# Side-chain replacements at a nanobody interface with a thioredoxin-fold protein

The starting design is a 124-residue nanobody (VHH) that sits against a thioredoxin fold domain-containing protein from Klebsiella pneumoniae, mainly through its CDR2 and CDR3 loops. All structures and outcomes described here are computed predictions, untested by experiment.

Target sequence: MESLPLDTITYKAPDEKYVIGVFTDITCGFCQKLHSDLQSYLDKGITIKFIAYPRAGMNSMIARNMASVWCADDKPAALTRAMKGDGLPEKQPTKACMDSIQSQFNAGNMFKLSGTPSGLSLKGLC

Starting binder sequence: QVQLQESGGGLVQAGESLRLSCAASGGTFSINGMGWFRQAPGKEREFVASIALGGMMWYAMDFVKGRFTISRDNSKNTLYLQMNSLKPEDTAVYYCAAALRSLILILEEDFDYWGQGTQVTVSS

Backbone model:
Amino acid sequence: MESLPLDTITYKAPDEKYVIGVFTDITCGFCQKLHSDLQSYLDKGITIKFIAYPRAGMNSMIARNMASVWCADDKPAALTRAMKGDGLPEKQPTKACMDSIQSQFNAGNMFKLSGTPSGLSLKGLC
Amino acid sequence: QVQLQESGGGLVQAGESLRLSCAASGGTFSINGMGWFRQAPGKEREFVASIALGGMMWYAMDFVKGRFTISRDNSKNTLYLQMNSLKPEDTAVYYCAAALRSLILILEEDFDYWGQGTQVTVSS
Repeated sequence: MESLPLDTITYKAPDEKYVIGVFTDITCGFCQKLHSDLQSYLDKGITIKFIAYPRAGMNSMIARNMASVWCADDKPAALTRAMKGDGLPEKQPTKACMDSIQSQFNAGNMFKLSGTPSGLSLKGLC
Repeated sequence: QVQLQESGGGLVQAGESLRLSCAASGGTFSINGMGWFRQAPGKEREFVASIALGGMMWYAMDFVKGRFTISRDNSKNTLYLQMNSLKPEDTAVYYCAAALRSLILILEEDFDYWGQGTQVTVSS
């Protein structure tokens, strides 16, 4: 089984049956809608690992903002706040976080995504 | 009441390609997503791929590894599965399914309507 060794932001289901990776962009309306319904998927046993995919590319403010979220001390809380429009971390992202976002963006490009959110099974659906 | 009809299955040799189609009819304006499942002999039905609003795509990573591509023609309410480099382990009945709701479309319970299936047989 092949897996993607990426620094994802994980929301773990309490009774985990499935694990999926989800390519996401904090400014995407469907991504925000998925996030507002997130608990219903966790309750079904679906653990979700969010993979950064800034649709405007790595030279965008979106990419920098997502890197700040991935650099946060509490990454799930920071991602939830960003998706709700409740603010971004105040600290500038480190180079390491920007490199992490670059790696995740490259992974998304390999799968030729047609939209966000989009995803793939990592565990349990086979 | 939505009705789904699969087509395009058949017998092919390993390494060949097939394109499956699924035509949706009846109350189709309420469909938010469509997908493919498959069931090999003696196995449980398993998720293959789905596509939803906004071009969201979901793939079962393990057996599609870049060989399968899902697409949808909204003007015809038709779902496609392009299957390249087919292997004998891809032999199964392939089912089309449609969902009225849900953004993550990977579990059977999330799909509201089902086709009768089309047989794909890949010989070595």

Numbering is sequential along each chain and follows no antibody scheme. In CDR2, binder M57 and Y59 form backbone hydrogen bonds with the target strand from S118 to S121. Beside them, binder G55 bonds to target S114, M56 rests on target F30 and P117, and W58 covers target V22, S118 and G119. In CDR3, binder L103, I104, I106 and L107 lie across a largely hydrophobic surface that includes target Y18, I20, L34, Y41 and I46. Binder D110 forms a salt bridge with target K44.

## The CDR2 strand pairing and CDR3 position 103

The first mutant combines M57F, Y59H and L103I. Binder M57 and Y59 pair with the target strand, while L103 touches target K33 and L34 and makes a backbone hydrogen bond to Y41. With these replacements in place, the binder is predicted to underperform the starting design, which is kept. The pose shifts, and all three positions lose their hydrogen bonds. The broken strand pairing is a likely cause, although no replacement is tested alone.

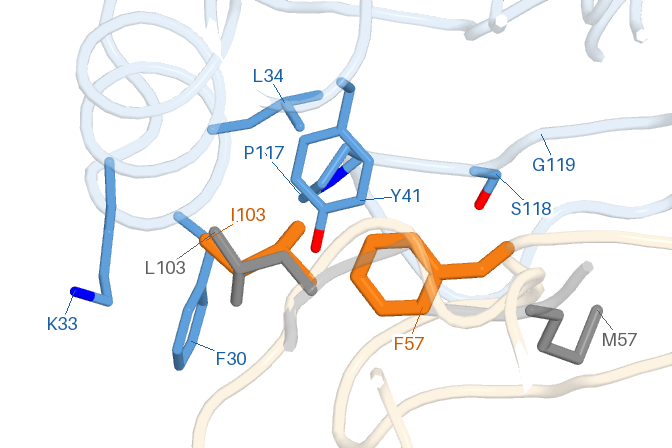
L103I and M57F near target L34, Y41, S118 and G119, with old side chains in gray, new ones in orange and target residues in blue. Each close-up shows one of several predicted models, with close polar atoms joined by dashes; only those that persist from model to model count as bonds in the text.

The next mutant carries G55Y, Y59V and L103I, at positions that bond to target S114, the target strand and target Y41, respectively. According to the structural model, the set increases binding, and it becomes the best design so far. These hydrogen bonds survive, while Y55 adds packing against target S114 and V59 against target L120. Valine favors extended backbones and may suit the pairing. L103I appears in both mutants, so it cannot by itself explain their difference.

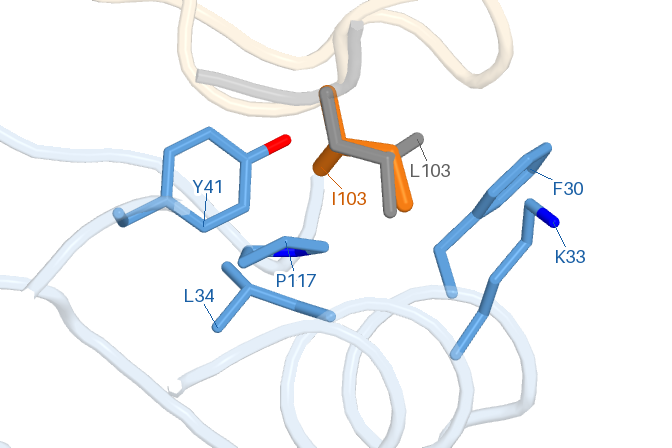
L103I among target F30, K33, L34, Y41 and P117.

## CDR3 and the hydrophobic surface

I106M changes a binder residue that rests on target I20. With the best design so far as the baseline, it sharply lowers predicted affinity. Methionine reaches target Y18 and I46 as well as I20, but the binder shifts and CDR2 loses hydrogen bonds to target S114 and S118. The longer side chain appears to gain local contact at the expense of the other loop.

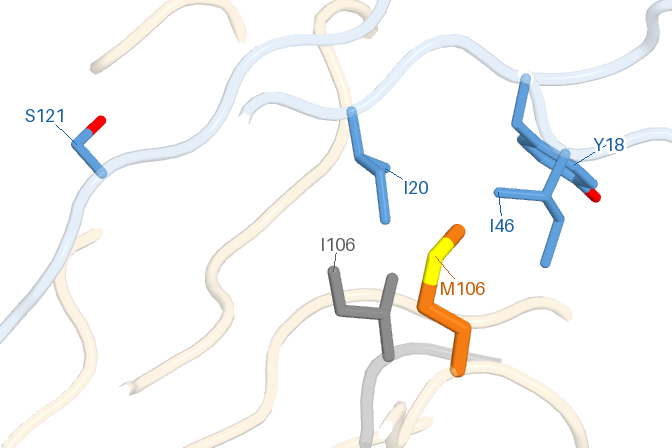
I106M beside target Y18, I20, I46 and S121.

S102T adds a methyl group to a binder serine that only grazes target Y41. This mutant's computed affinity falls far below that of the best design so far. T102 makes no lasting contact, the pose shifts, and CDR2 loses interactions with target S114, P117 and L120. Direct contacts at position 102 do not explain the loss; the branched side chain may disturb the shape of CDR3.

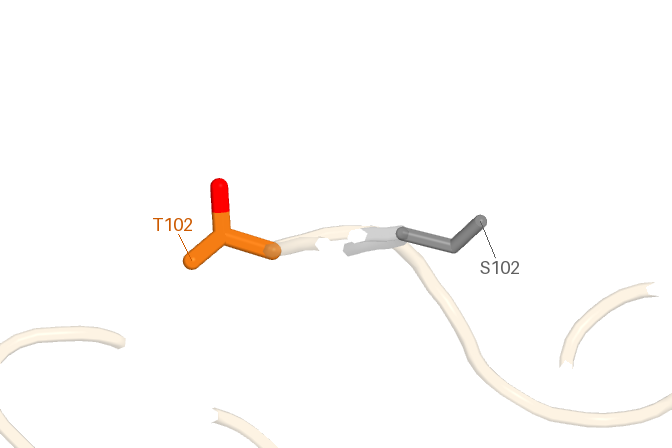
S102T, with the old binder laid onto the new pose.

G54I, Y55R and L107F come together. Binder G54 has no stable contact, Y55 bonds to target S114, and L107 touches target Y18, K44 and I46. In the model, the set makes the binder less sticky than the best design so far. I54 gains target F30, and F107 trades target K44 for I20. However, R55 lacks the hydrogen bond to target S114 and binder D110 loses its salt bridge, which may outweigh the added packing.

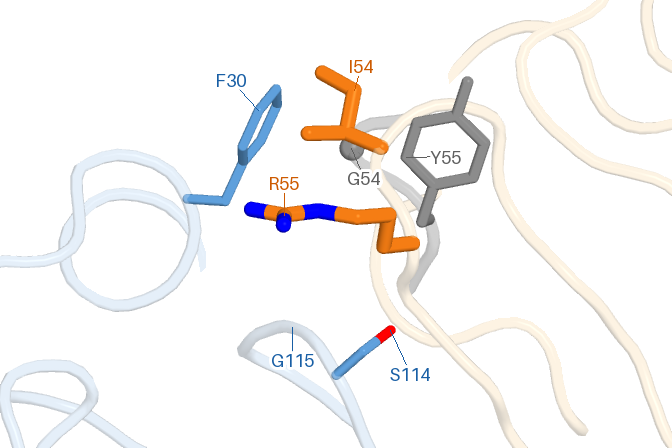
Y55R and G54I near target F30, S114 and G115.

I103S, I104L and L107F alter CDR3, where I103 touches target K33 and L34, I104 touches target I20, L34 and Y41, and L107 touches target Y18, K44 and I46. Against the target, this form is predicted to perform far worse than the best design so far. In a shifted pose, S103 loses contact, L104 retains only target Y41, and F107 merely brushes target Y18. The loss of so much hydrophobic packing probably accounts for the result.

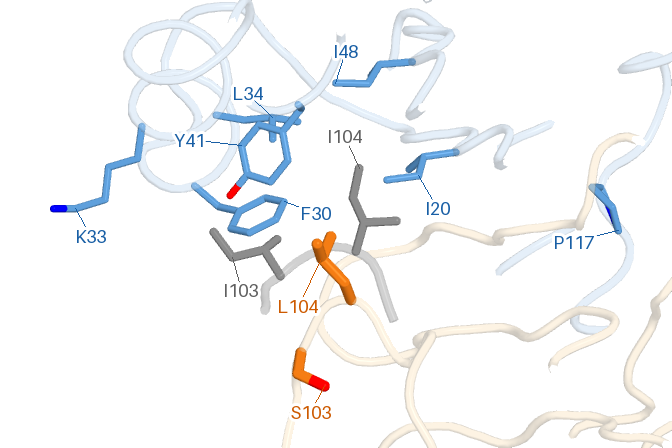
I104L and I103S with target I20, K33, L34 and Y41.

## CDR2 along the target strand

Y55L, W58S and V59L replace the binder residues that bond to target S114, cover target V22 and P117 to G119, and pair with target G119 and S121, respectively. With them in place, the modelled binder underperforms the best design so far. L55 moves to target F30, S58 hardly reaches the strand, and L59 touches target I20 and L120 without the backbone pairing. Serine cannot supply the broad face of tryptophan, which may help hold this segment in register.

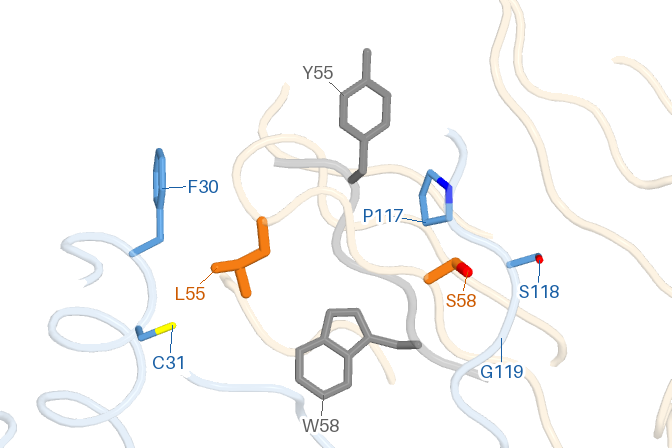
Y55L and W58S near target F30, P117, S118 and G119, with the old binder laid onto the new pose.

M57F, W58F and S102A change the methionine bonded to target S118 and G119, the tryptophan over target V22, and the serine near target Y41. The structural model indicates a large decrease in binding from the best design so far. F57 loses the strand hydrogen bonds, F58 lies on target I20 and G119, and binder V59 no longer bonds to target G119. As in the earlier mutant containing M57F, weakened pairing is a plausible cause.

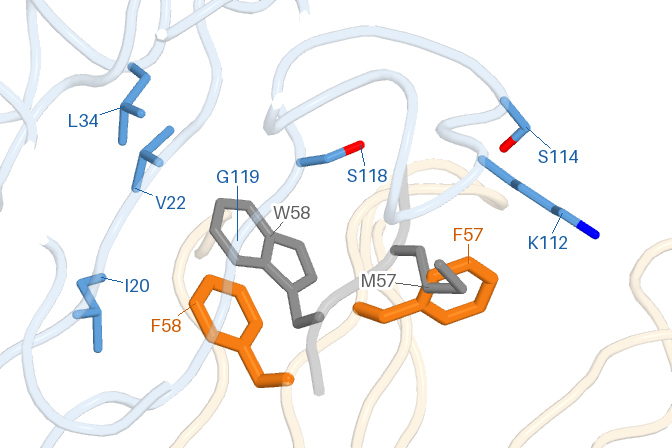
W58F and M57F with target I20, V22, S118 and G119.

Y55Q, M57T and S102W affect the residues bonded to target S114, S118 and G119, together with the same CDR3 serine. Taking the best design so far as the baseline, they greatly lower expected affinity. W102 finds target K33 and L34, and Q55 finds target F30, but the binder shifts. T57 barely meets the strand, and binder V59 and M61 lose their backbone bonds to target S121. New side-chain contacts again seem a poor substitute for pairing.

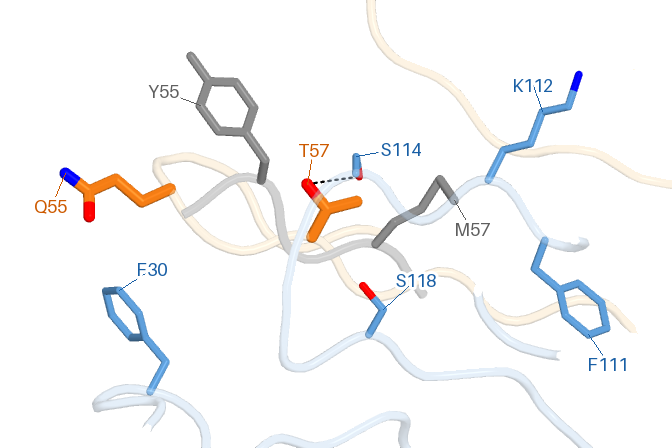
M57T and Y55Q near target F30, S114 and S118.

## Contacts around target F30, L34 and Y41

M56L, S102E and I104Y are combined next. Binder M56 rests on target F30 and P117, S102 lies near target Y41, and I104 fits against target I20, L34 and Y41. The mutant's predicted affinity is much reduced relative to the best design so far. The binder adopts a different pose, with Y104 bonding to the backbone of target L34 and touching L38, Y41 and I48, while binder L56 and E102 make only glancing contacts. Tyrosine may be too large for the original arrangement, though its effect is not isolated.

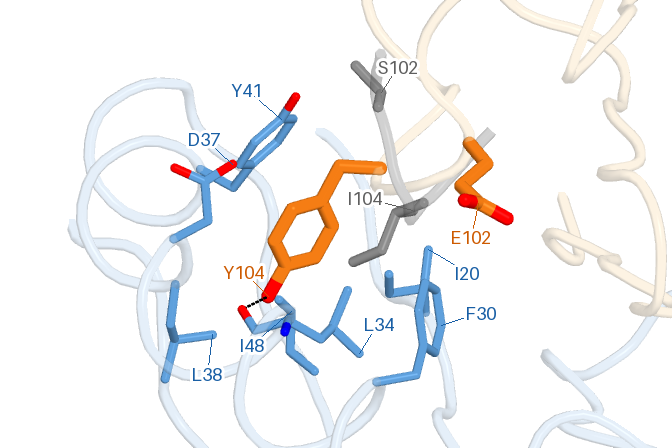
I104Y and S102E among target F30, L34, L38, Y41 and I48.

I103F replaces a residue that touches target K33 and L34 and bonds through its backbone to target Y41. The change renders the modelled binder far less sticky than the best design so far. F103 contacts target F30 and K33 in a different pose, without the L34 packing or the Y41 bond. The site probably accommodates a branched aliphatic group more readily than a rigid ring.

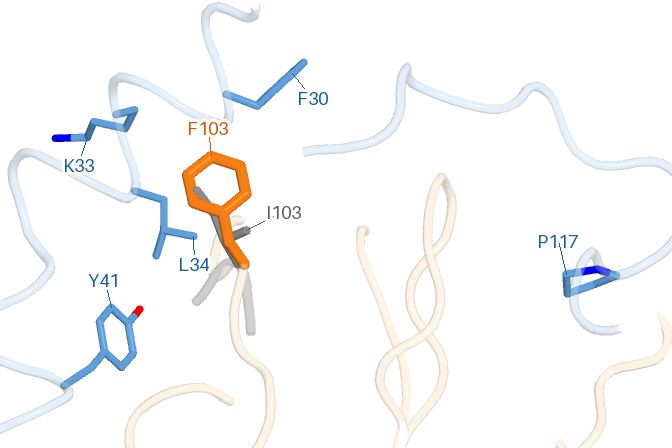
I103F beside target F30, K33, L34 and Y41.

## The target S114 loop and the K44 region

Y55N changes the tyrosine that lies against target S114 and bonds to it. Against the target, this form is predicted to perform better than the best design so far, and it is carried forward. N55 keeps both interactions and adds a backbone-to-backbone hydrogen bond with target G115, although binder L107 loses contact with target K44. Asparagine readily adopts turn conformations, which may align the binder backbone with this target loop.

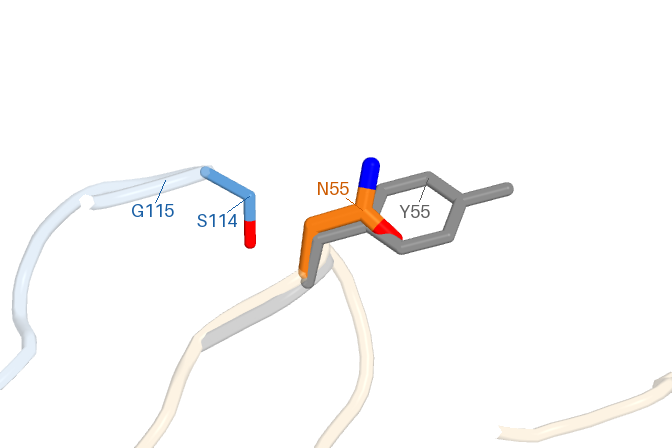
Y55N next to target S114 and G115.

L53R, I104T and E109R replace a leucine that grazes target F30, the isoleucine on target I20, L34 and Y41, and a glutamate now salt-bridged to target K44. With these in place, the binder is predicted to fall far short of the best design so far. No reliable pose emerges, so new contacts cannot be assigned. Reduced hydrophobic packing and a positive charge near target K44 are both possible reasons.

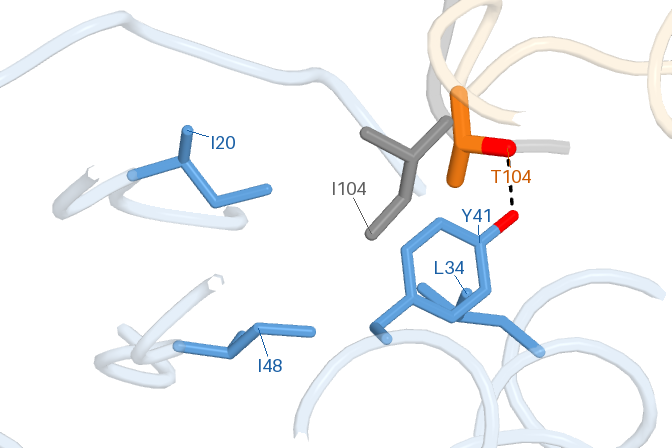
I104T with target I20, L34, Y41 and I48.

L107I moves the branch point of a side chain touching target Y18 and I46. According to the structural model, binding is essentially unaffected, and the best design so far keeps L107. I107 retains target Y18 but not I46, suggesting that the latter contact contributes little.

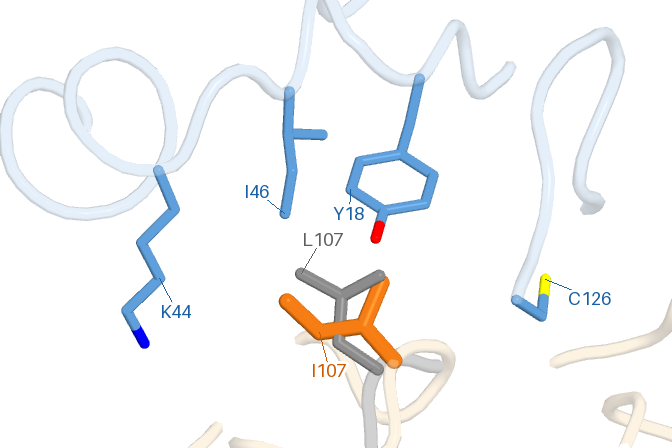
L107I near target Y18, K44 and I46.

N55L, S102N and E109D alter the residues that bond to target S114 and G115, skim target Y41 and K44, and pair with the charge of target K44, respectively. Relative to the best design so far, they lower computed affinity by a wide margin. In a different pose, L55 lies on target F30, N102 barely reaches it, and D109 has no stable partner. Losing both the loop hydrogen bonds and the salt bridge is the likely cost.

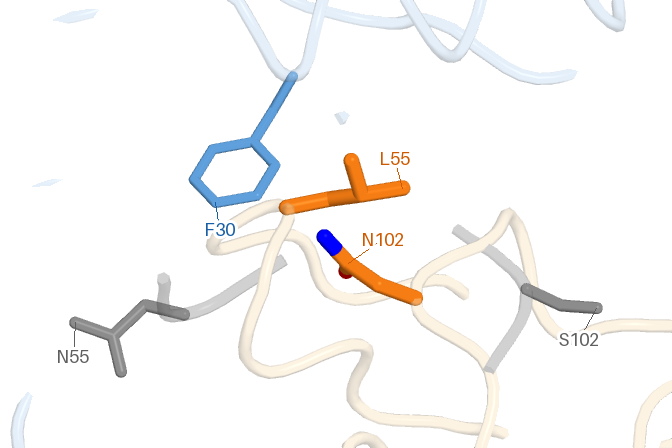
N55L and S102N near target F30, with the old binder laid onto the new pose.

## Target F30 and the neighboring hydrophobic surface

L53I, G54F and S102W change residues with only faint contacts: L53 with target F30, G54 with target F30, S114 and G115, and S102 with target Y41 and K44. This mutant's predicted affinity is lower than that of the best design so far. F54 settles on target F30, while I53 and W102 make little or no contact. The pose shifts, binder M56 leaves target P117, and binder M57 loses its bond to target S118, perhaps because the added bulk displaces CDR2.

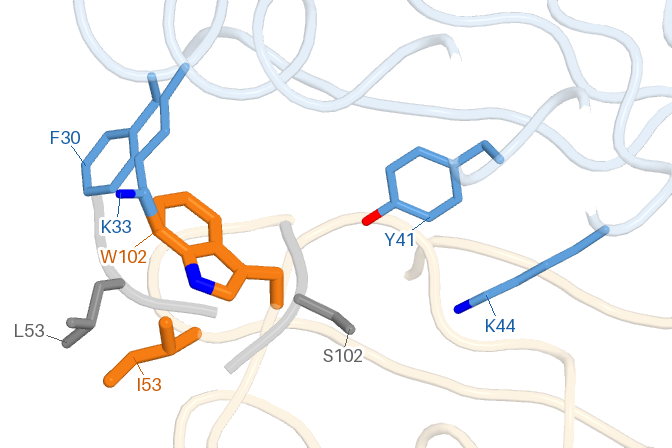
S102W and L53I with target F30, K33, Y41 and K44.

I104T, now alone, replaces the isoleucine that sits against target I20, L34 and Y41. It is predicted to leave the binder much less sticky than the best design so far. T104 touches and hydrogen-bonds to target Y41 but gives up I20 and L34, and binder M61 loses its backbone bond to target S121. The polar interaction apparently cannot repay the lost hydrophobic packing.

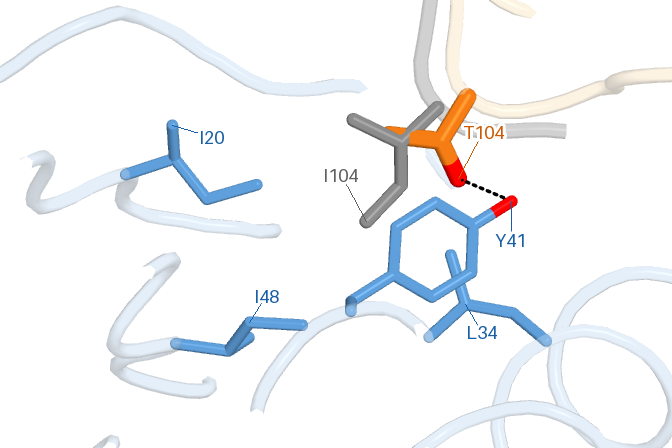
I104T among target I20, L34, Y41 and I48.

L53F, G54P and I103L change two residues that skim target F30 and one that touches target K33, L34 and P117 and bonds to Y41. Against the target, this form is expected to perform better than the best design so far, and it is retained. P54 and L103 both pack against target F30, and L103 preserves the interactions with target K33, L34 and Y41. F53 has no lasting contact. Binder N55 gains a bond to the backbone of target S114, and binder M56 reaches target T116. Proline may steady the CDR2 turn, but credit cannot be divided among the replacements.

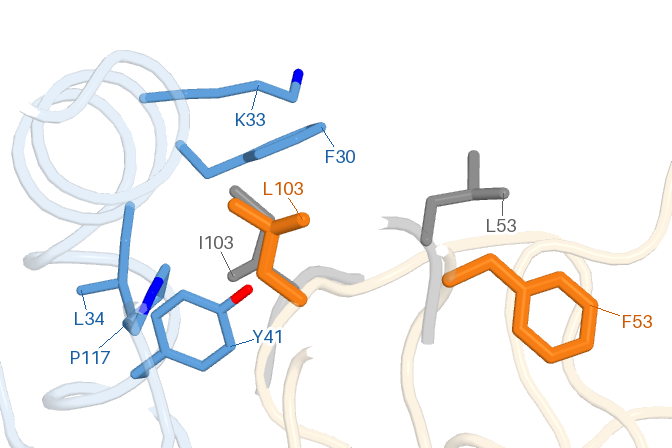
I103L and L53F with target F30, K33, L34, Y41 and P117.

## The complete interface

This last mutant is the best design overall and is predicted to bind far better than the starting design. It carries L53F, G54P, G55N and Y59V, with position 103 restored to leucine.

Final binder sequence: QVQLQESGGGLVQAGESLRLSCAASGGTFSINGMGWFRQAPGKEREFVASIAFPNMMWVAMDFVKGRFTISRDNSKNTLYLQMNSLKPEDTAVYYCAAALRSLILILEEDFDYWGQGTQVTVSS

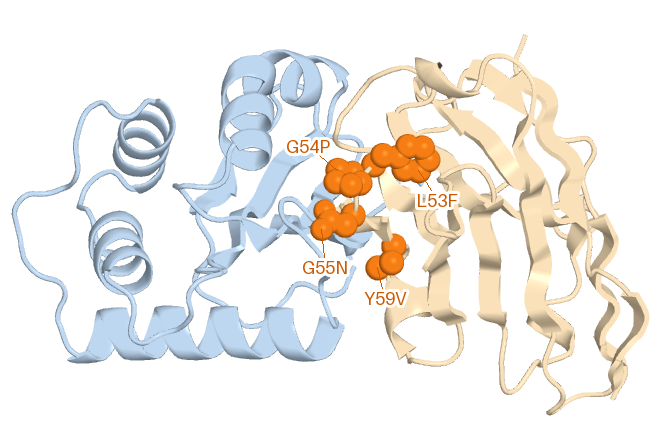
The final complex, with the target in pale blue, the binder in pale orange and side chains that differ from the start as orange spheres.

The predictions favor a binder whose positions 57 and 59 keep their backbone pairing with target S118 to S121. In the best design, methionine and valine fill these positions, while binder M56 and W58 supply hydrophobic cover for target F30, P117 and V22. Asparagine is the preferred residue tried at binder position 55, facing target S114 and G115, and proline fits at position 54, though it is tested only in combination.

In CDR3, the predictions favor branched aliphatic side chains: leucine or isoleucine at 103 and 107, and isoleucine at 104 and 106. The best design also keeps serine at 102 and an acidic residue within reach of target K44. The clearest replacements to avoid are threonine at binder 102 or 104, phenylalanine at 103 and methionine at 106. More generally, the predictions disfavor extra side-chain contact that comes at the price of CDR2's backbone hydrogen bonds.